Interviewer: The target is a Bacteroidota protein, Activator of Hsp90 ATPase homologue 1/2-like C-terminal domain-containing protein.

Target sequence: MDNNKNKIVRTLILNAGTDKVWNALTNPVQTKKYMFNCEVTSDWKVGSEIKWKGNYEGYESGERGKILEIDKYKKLKYSSIDPNFGIELKPENYLHITYHLNDLNEKTKLILTVESFNNDPKRMEHIAGGWDNIVLPAIERIFNQ

Starting minibinder: DVVEEFMEEVFSKYGFSEEQKEEIREHLKEILELIPDDDDEKKLEKFLKKVLKELEKRPSDDADKLFKLIIFLLQRFMKQLMQ

Modelled complex:
């Protein structure tokens, strides 16, 4: 782990076309499988809100952000913050999450980028661990079983 | 160790199946992989005490409902650590 780096880049090769991978990124039934049982909702337009809902008997996720870039089947970039965890709503405390999808004829190269804008190496360590140990393996299991 | 104490109390008090116990253990192991130091361990202790209190609020819930609540709360905590 590099102290001053605010960026994580990871790559998966998924045994599905970009249309199916895109569905996994944008369909709430699919996002539950890898995003801690949370359902994504958005109007899927630049500037639209993106929210993550994980309800169980009155508990819910507060994670939200905005769609920053979207090119269907190719690129999804959004901001993310969850004020329920005590983090201050400042621009530097948001994360930017980017998925790039490269079409490899019936397979997809998924490139994940996670960017932070504060200088908090411990925060980035937790973020990298969660993607590496939990989220990306779960995405891979959807397609590469 | 706070995780062992949590498991001993929960597994002795509630009638979870061996499969349910193993899933709880796996989620706790994932949490331990996300928390690299002692300051995070204090957060985990506080969180696990909250989980115990939430379980005590539901004396009429069966083991399947309590299991789902535990898994949900553990997943929510992991998601929180990624913020």
């Amino acid at each position: 782990m590099d102290n001053n780096k605010n960026k994580i880049v990871r790559t998966l090769i998924l045994n599905a076309g970009t249309d199916k991978v895109w569905n996994a990124l944008t369909n709430p039934v699919q996002t539950k499988k890898y995003m801690f049982n949370c359902e994504v909702t958005s109007d899927w337009k630049v500037g639209s809100e993106i929210k993550w809902k994980g309800n169980y008997e009155g508990y819910e996720s507060g994670e939200r952000g905005k769609i920053l870039e979207i090119d269907k089947y190719k690129k999804l970039k959004y901001s993310s913050i969850d004020p329920n965890f005590g983090i201050e709503l400042k621009p530097e405390n948001y994360l930017h999450i980017t998925y790039h999808l490269n079409d490899l004829n019936e397979k997809t190269k998924l490139i994940l980028t996670v960017e932070s804008f504060n200088n908090d190496p411990k925060r980035m360590e937790h973020i990298a661990g969660g993607w590496d140990n939990i989220v990306l393996p779960a995405i891979e299991r959807i397609f590469n079983q | 160790d706070v995780v062992e104490e949590f498991m001993e109390e929960v597994f002795s008090k509630y009638g979870f199946s061996e499969e349910q116990k193993e899933e709880i253990r796996e989620h706790l192991k994932e949490i331990l992989e996300l928390i690299p130091d002692d300051d995070d361990e204090k957060k985990l202790e506080k969180f696990l005490k909250k989980v115990l209190k939430e379980l005590e609020k539901r004396p009429s819930d069966d083991a399947d409902k309590l299991f789902k609540l535990i898994i949900f709360l553990l997943q929510r905590f992991m998601k929180q650590l990624m913020q």

Designer: All structures and binding changes here are computed predictions, not laboratory measurements.

Interviewer: The first round is M78L/Q80W/Q83D. In the binder's fourth helix, M78 rests on target F36 and Q80 on target F85. The terminal Q83 touches target F85 and hydrogen-bonds to target R123 and the backbone of target D82. What happens?

Designer: Predicted binding is greatly reduced, and the starting design stays. The binder has no reliable placement, so its new contacts are unknown. An aspartate near target D82 might be repelled, but any of the three mutations could be responsible.

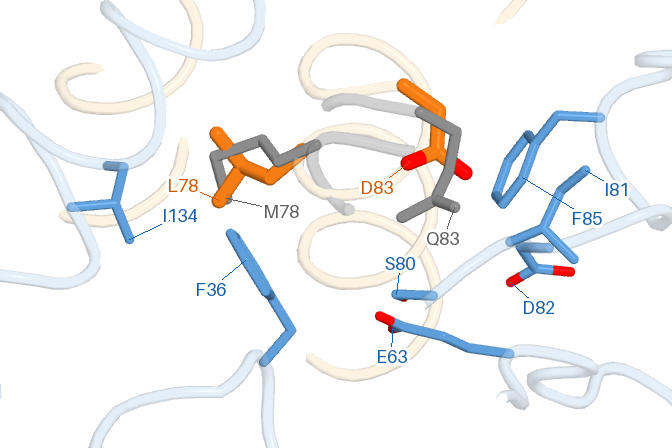
Binder Q83D and M78L, with old side chains gray, new ones orange, and target residues including F36, D82 and F85 blue. Here and below, any dashes link polar atoms that lie close in one sampled model; a bond that most other predictions lack is treated as absent in the text.

Interviewer: What about L69K, replacing a fourth-helix leucine that lies against target Y56?

Designer: Predicted binding is essentially unchanged, and leucine stays. Lysine still touches Y56 and adds a salt bridge to target E57. Its long carbon chain probably stands in for leucine, while the charge pair may barely repay the cost of shedding water.

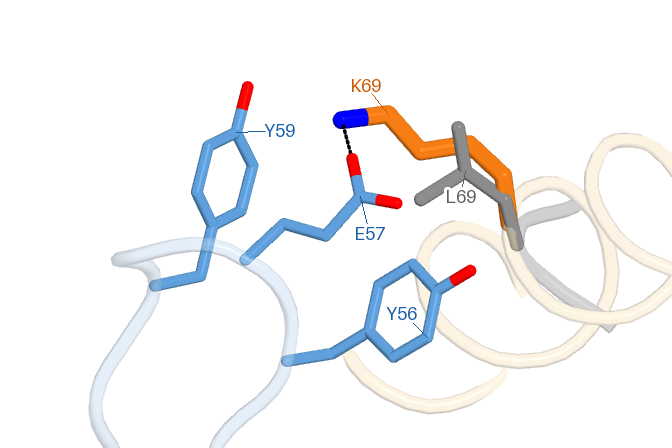
Binder L69K beside target Y56, E57 and Y59.

Interviewer: E33L changes a glutamate in the second helix that only grazes target N133. How does it fare?

Designer: It ranks higher and becomes the best design so far. Leucine settles against N133, and binder R76 gains contact with target F85. An uncharged side chain is probably easier to tuck against this surface than a carboxylate.

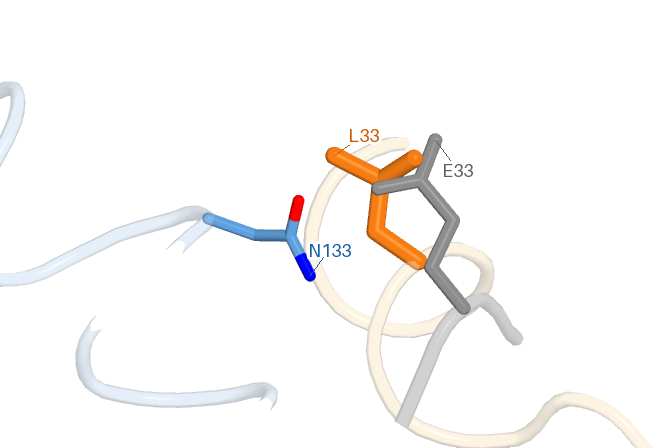
Binder E33L beside target N133.

Interviewer: Next is D40P/K43H/F72L. In the third helix, D40 forms a salt bridge with target K122 and a hydrogen bond with target H126, which binder K43 brushes. In the fourth, F72 lies against target Y56 and Y59.

Designer: The predicted effect is strongly negative, so all three are dropped. No dependable bound structure emerges. Proline removes the charge and might disturb the helix, and leucine gives up an aromatic ring, but their effects cannot be separated.

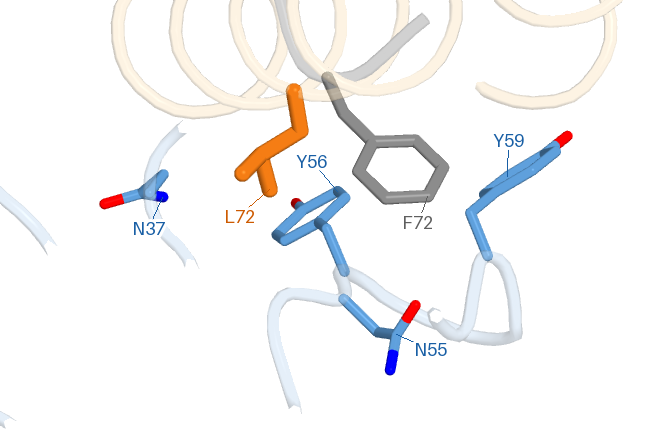
Binder F72L with target N37, N55, Y56 and Y59.

Interviewer: And L81R? That fourth-helix leucine makes only glancing contact with target H126 and I127.

Designer: Predicted binding is improved, and the mutation joins E33L. Arginine lies against H126 and hydrogen-bonds to it, plausibly thanks to its reach and polar tip. That seems to outweigh losses elsewhere, including binder D40's hydrogen bond to the same histidine.

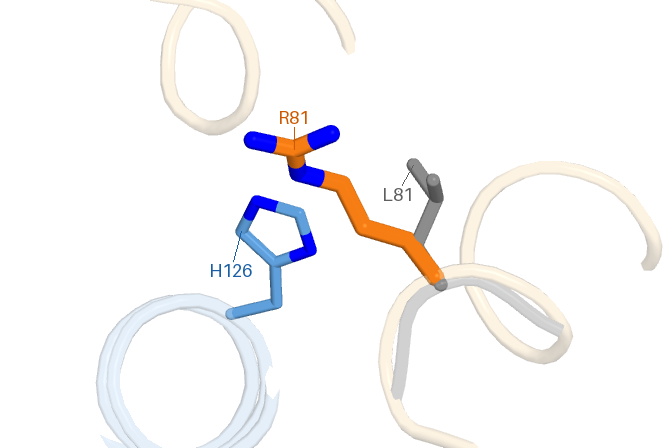
Binder L81R beside target H126.

Interviewer: L34I/K79R/R81L removes that arginine and changes two other positions. L34, in the second helix, touches target I134. K79, in the fourth, contacts target F36, C38 and F85 and forms salt bridges with target E63 and D82. What is the result?

Designer: Predicted binding is stronger, making this the best design so far. I34 touches target H126, G130 and I134. R79 keeps target F36, C38 and E63 and adds a hydrogen bond to target S61. The restored L81 makes little contact, while binder D40 regains its bond to target H126. Broader packing at 34 and arginine's extra hydrogen-bond donors at 79 may both help, but no single mutation can take the credit.

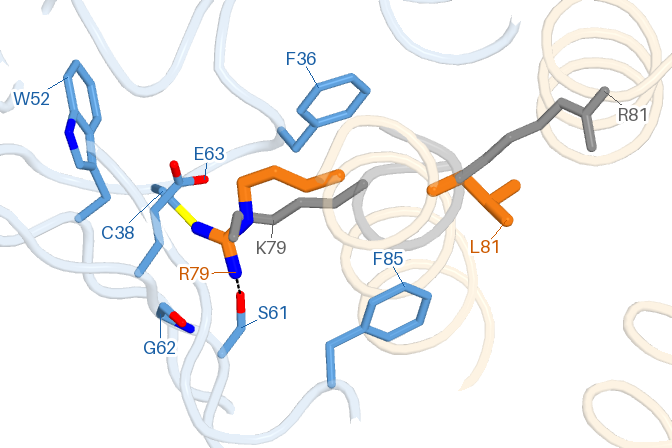
Binder K79R and R81L with target residues including F36, C38, S61, E63 and F85.

Interviewer: What does R76N do? This fourth-helix arginine touches target S61 and hydrogen-bonds to the backbone of target E60.

Designer: It ranks about the same and is not kept. Asparagine still reaches S61 but loses the hydrogen bond, while binder R79 gains a salt bridge to target D82. The lost bond may be worth little, or the new pairing may compensate.

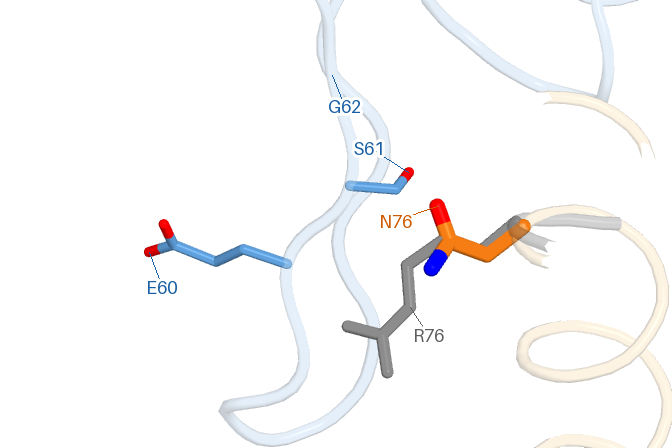
Binder R76N near target E60, S61 and G62.

Interviewer: K65G removes a side chain early in the fourth helix, where the residue has a backbone hydrogen bond to target Y56. Does that matter?

Designer: Predicted binding hardly moves, and lysine stays. Glycine only skims Y56, and binder K68 loses contact with it too. That suggests this end of the helix contributes little.

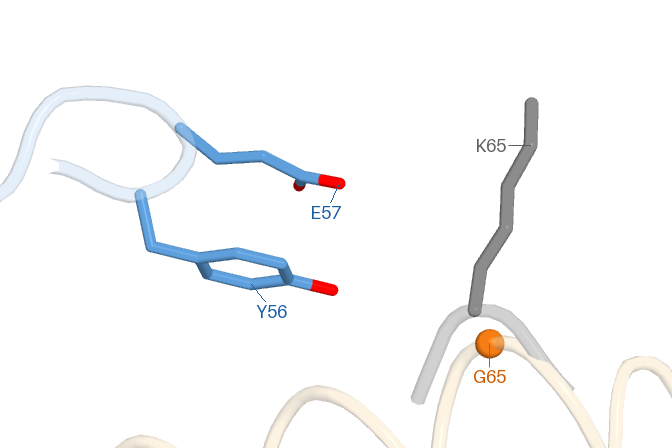
Binder K65G near target Y56 and E57.

Interviewer: Then P36V, in the loop after the second helix. The proline has no consistent contact with the target.

Designer: The predicted effect is positive, and valine is carried forward. It nestles against target K122, E125 and H126, and neighboring binder D37 now packs against K122 too. Valine probably fills unused surface, and removing proline's ring may let the loop adjust.

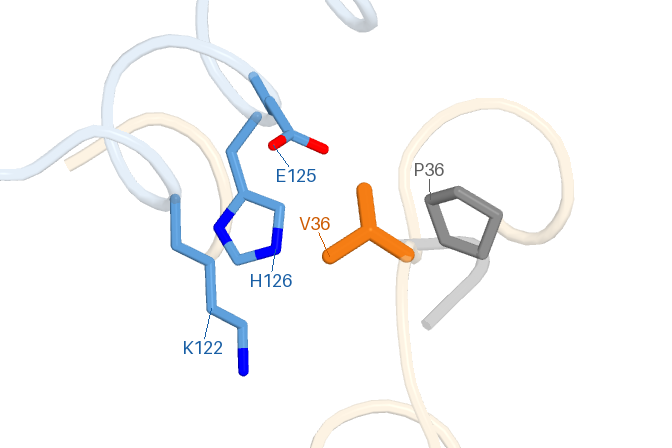
Binder P36V with target K122, E125 and H126.

Interviewer: How about E54I, in the third helix, where glutamate now scarcely reaches target Y59?

Designer: The predicted effect is neutral, so glutamate remains. Isoleucine scarcely reaches Y59 either. The position seems too peripheral for a hydrophobic side chain to bury much surface.

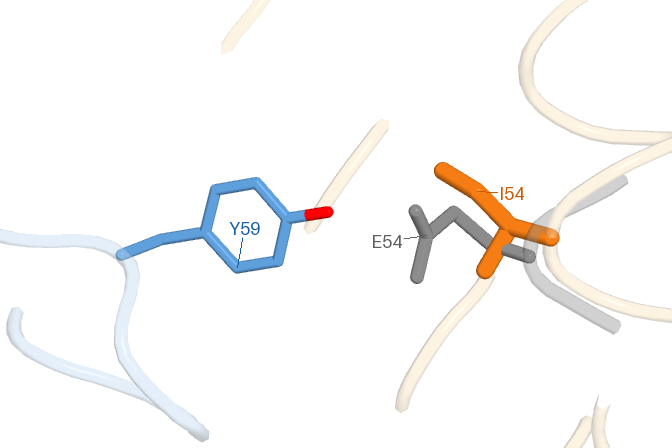
Binder E54I beside target Y59.

Interviewer: Now L33S/R79I/M82W. L33 rests on target N133. R79 touches target F36, C38 and F85, with a hydrogen bond to target S61 and a salt bridge to target D82. Binder M82, ending the fourth helix, sits against target F36, G130 and W131.

Designer: The design ranks far lower and is set aside. Serine still touches N133 and adds a backbone hydrogen bond. Isoleucine keeps F36 and F85 but loses arginine's polar partners. Tryptophan extends to target M35, I127 and V135 and hydrogen-bonds to the target backbone, yet binder L73, Q75 and R76 lose contacts. The big ring may displace the helix, though the other two mutations could also explain the drop.

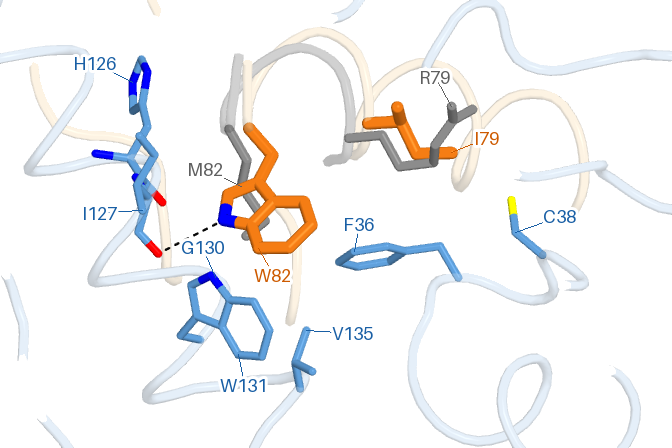
Binder M82W and R79I with target residues including F36, C38, I127, G130 and W131.

Interviewer: What about E30Q? That second-helix glutamate leans on target I134.

Designer: Predicted binding is about the same, and the mutation is not adopted. Glutamine leans on I134 too, so the contact probably depends on their shared shape more than on charge.

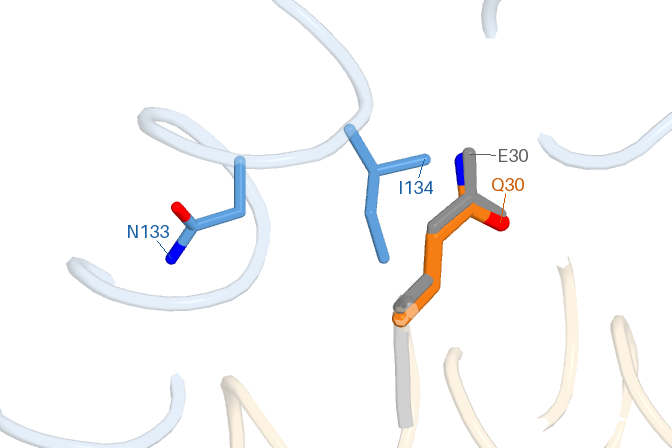
Binder E30Q near target N133 and I134.

Interviewer: D37L changes the loop aspartate that both touches target K122 and forms a salt bridge with it. What follows?

Designer: Predicted binding is weaker, so aspartate stays. Leucine touches K122 but cannot pair with its charge, and binder V36 loses contact with target K122 and H126. The salt bridge likely helps hold this loop against the target.

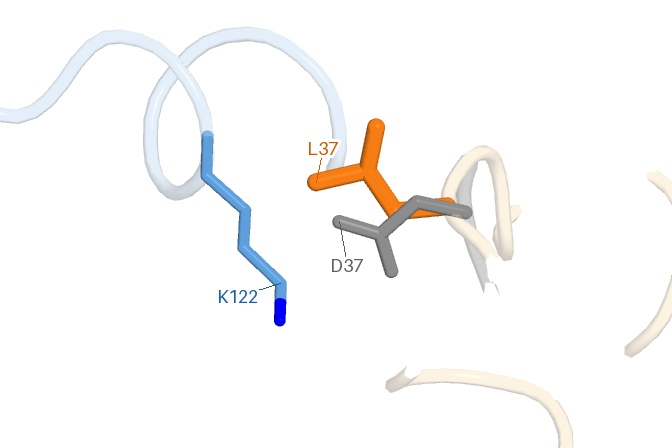
Binder D37L beside target K122.

Interviewer: And F72H, at the fourth-helix ring lying on target Y56 and Y59?

Designer: It ranks roughly level with the best design so far, which keeps phenylalanine. Histidine touches target N55 and Y56 and hydrogen-bonds to the backbone of Y59. It appears to trade some hydrophobic contact for a polar one of similar value.

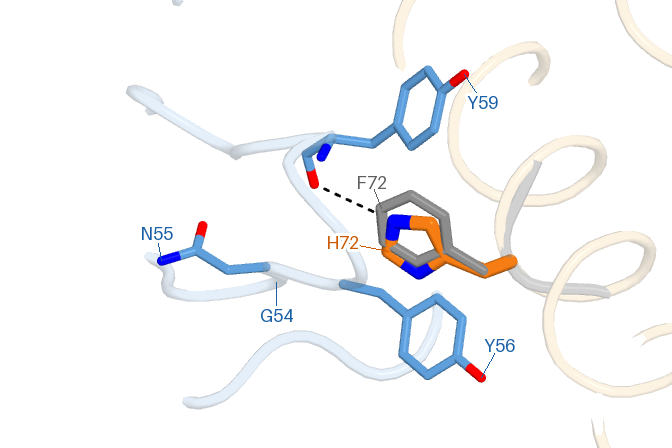
Binder F72H with target G54, N55, Y56 and Y59.

Interviewer: Next comes L33Y/D40Q/Q75S. L33 contacts target N133, D40 bonds with target K122 and H126, and Q75, in the fourth helix, rests on target F36.

Designer: Predicted binding is much weaker, and none is kept. The binder's position is too uncertain to read contacts from. Both rounds that replace D40 fare badly, which hints that its charge matters, but neither tests it alone. Tyrosine's bulk or serine's short reach could also contribute.

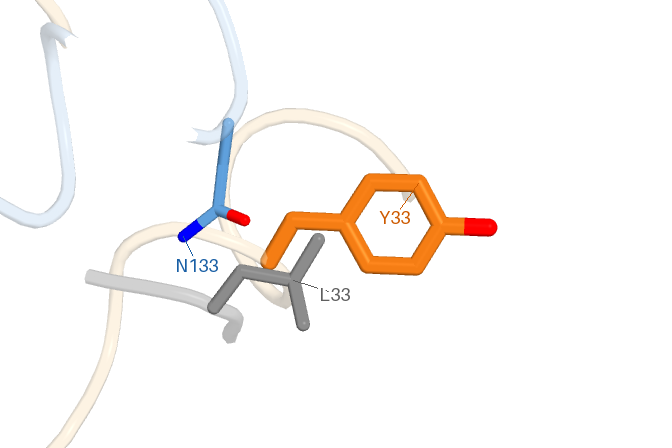
Binder L33Y beside target N133.

Interviewer: What happens with L73N, where the fourth-helix leucine touches target Y59?

Designer: Predicted binding is effectively unchanged, and leucine is retained. Asparagine makes no lasting contact with the target, which suggests that this contact with Y59 is dispensable.

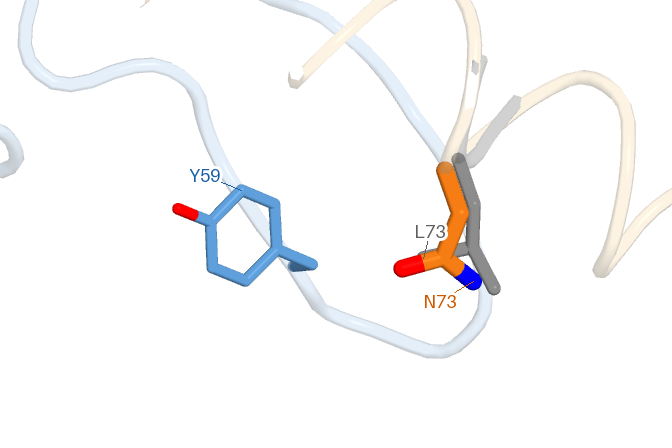
Binder L73N beside target Y59.

Interviewer: M82F changes only the methionine sitting against target F36, G130 and W131. How does it rank?

Designer: Far lower, so methionine stays. Phenylalanine keeps those neighbors and adds target I127 and V135, so the contacts alone do not explain the loss. A flexible, unbranched chain may fit where a rigid ring cannot, which would also agree with the round containing M82W.

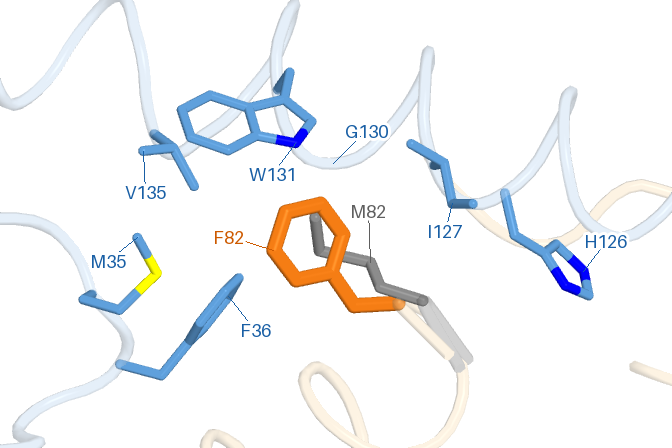
Binder M82F with target residues including F36, I127, G130, W131 and V135.

Interviewer: Which design is best overall?

Designer: The one carrying E33L/L34I/P36V/K79R, with position 81 back at its original leucine. Its predicted binding is far stronger than the starting design's, and its interface is modelled with confidence.

Final sequence: DVVEEFMEEVFSKYGFSEEQKEEIREHLKEILLIIVDDDDEKKLEKFLKKVLKELEKRPSDDADKLFKLIIFLLQRFMRQLMQ

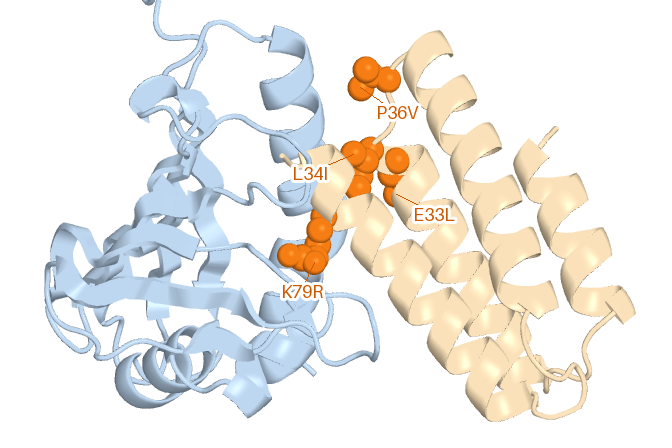
The final complex, with the target pale blue, the binder pale orange and side chains that differ from the start as orange spheres.

Interviewer: So what does this target want from a binder?

Designer: The predictions favor covering two neighboring patches. Around target F36, they favor flexible methionine at binder position 82. At 79, the best design has arginine, whose stem lies on hydrophobic residues while its tip reaches target S61 and an acidic side chain, although that mutation is never tested alone.

Along the target stretch from K122 to I134, they favor modest hydrophobic side chains: leucine at binder 33, valine at 36 and possibly isoleucine at 34. They also favor negative charge facing target K122, from aspartate at binder 37 and perhaps 40. Arginine at binder 81 can engage target H126 and helps in one setting, but the best design does without it.

Binder positions 30, 54, 65, 69, 73 and 76 each tolerate the replacement tried, and 72 accepts histidine, all without predicted gain. The predictions argue against an aromatic ring at 82, even one that touches more of the target, and against losing the charge at 37. They also suggest caution at 40, 78, 80 and 83, where mutations appear only in combinations that rank far lower.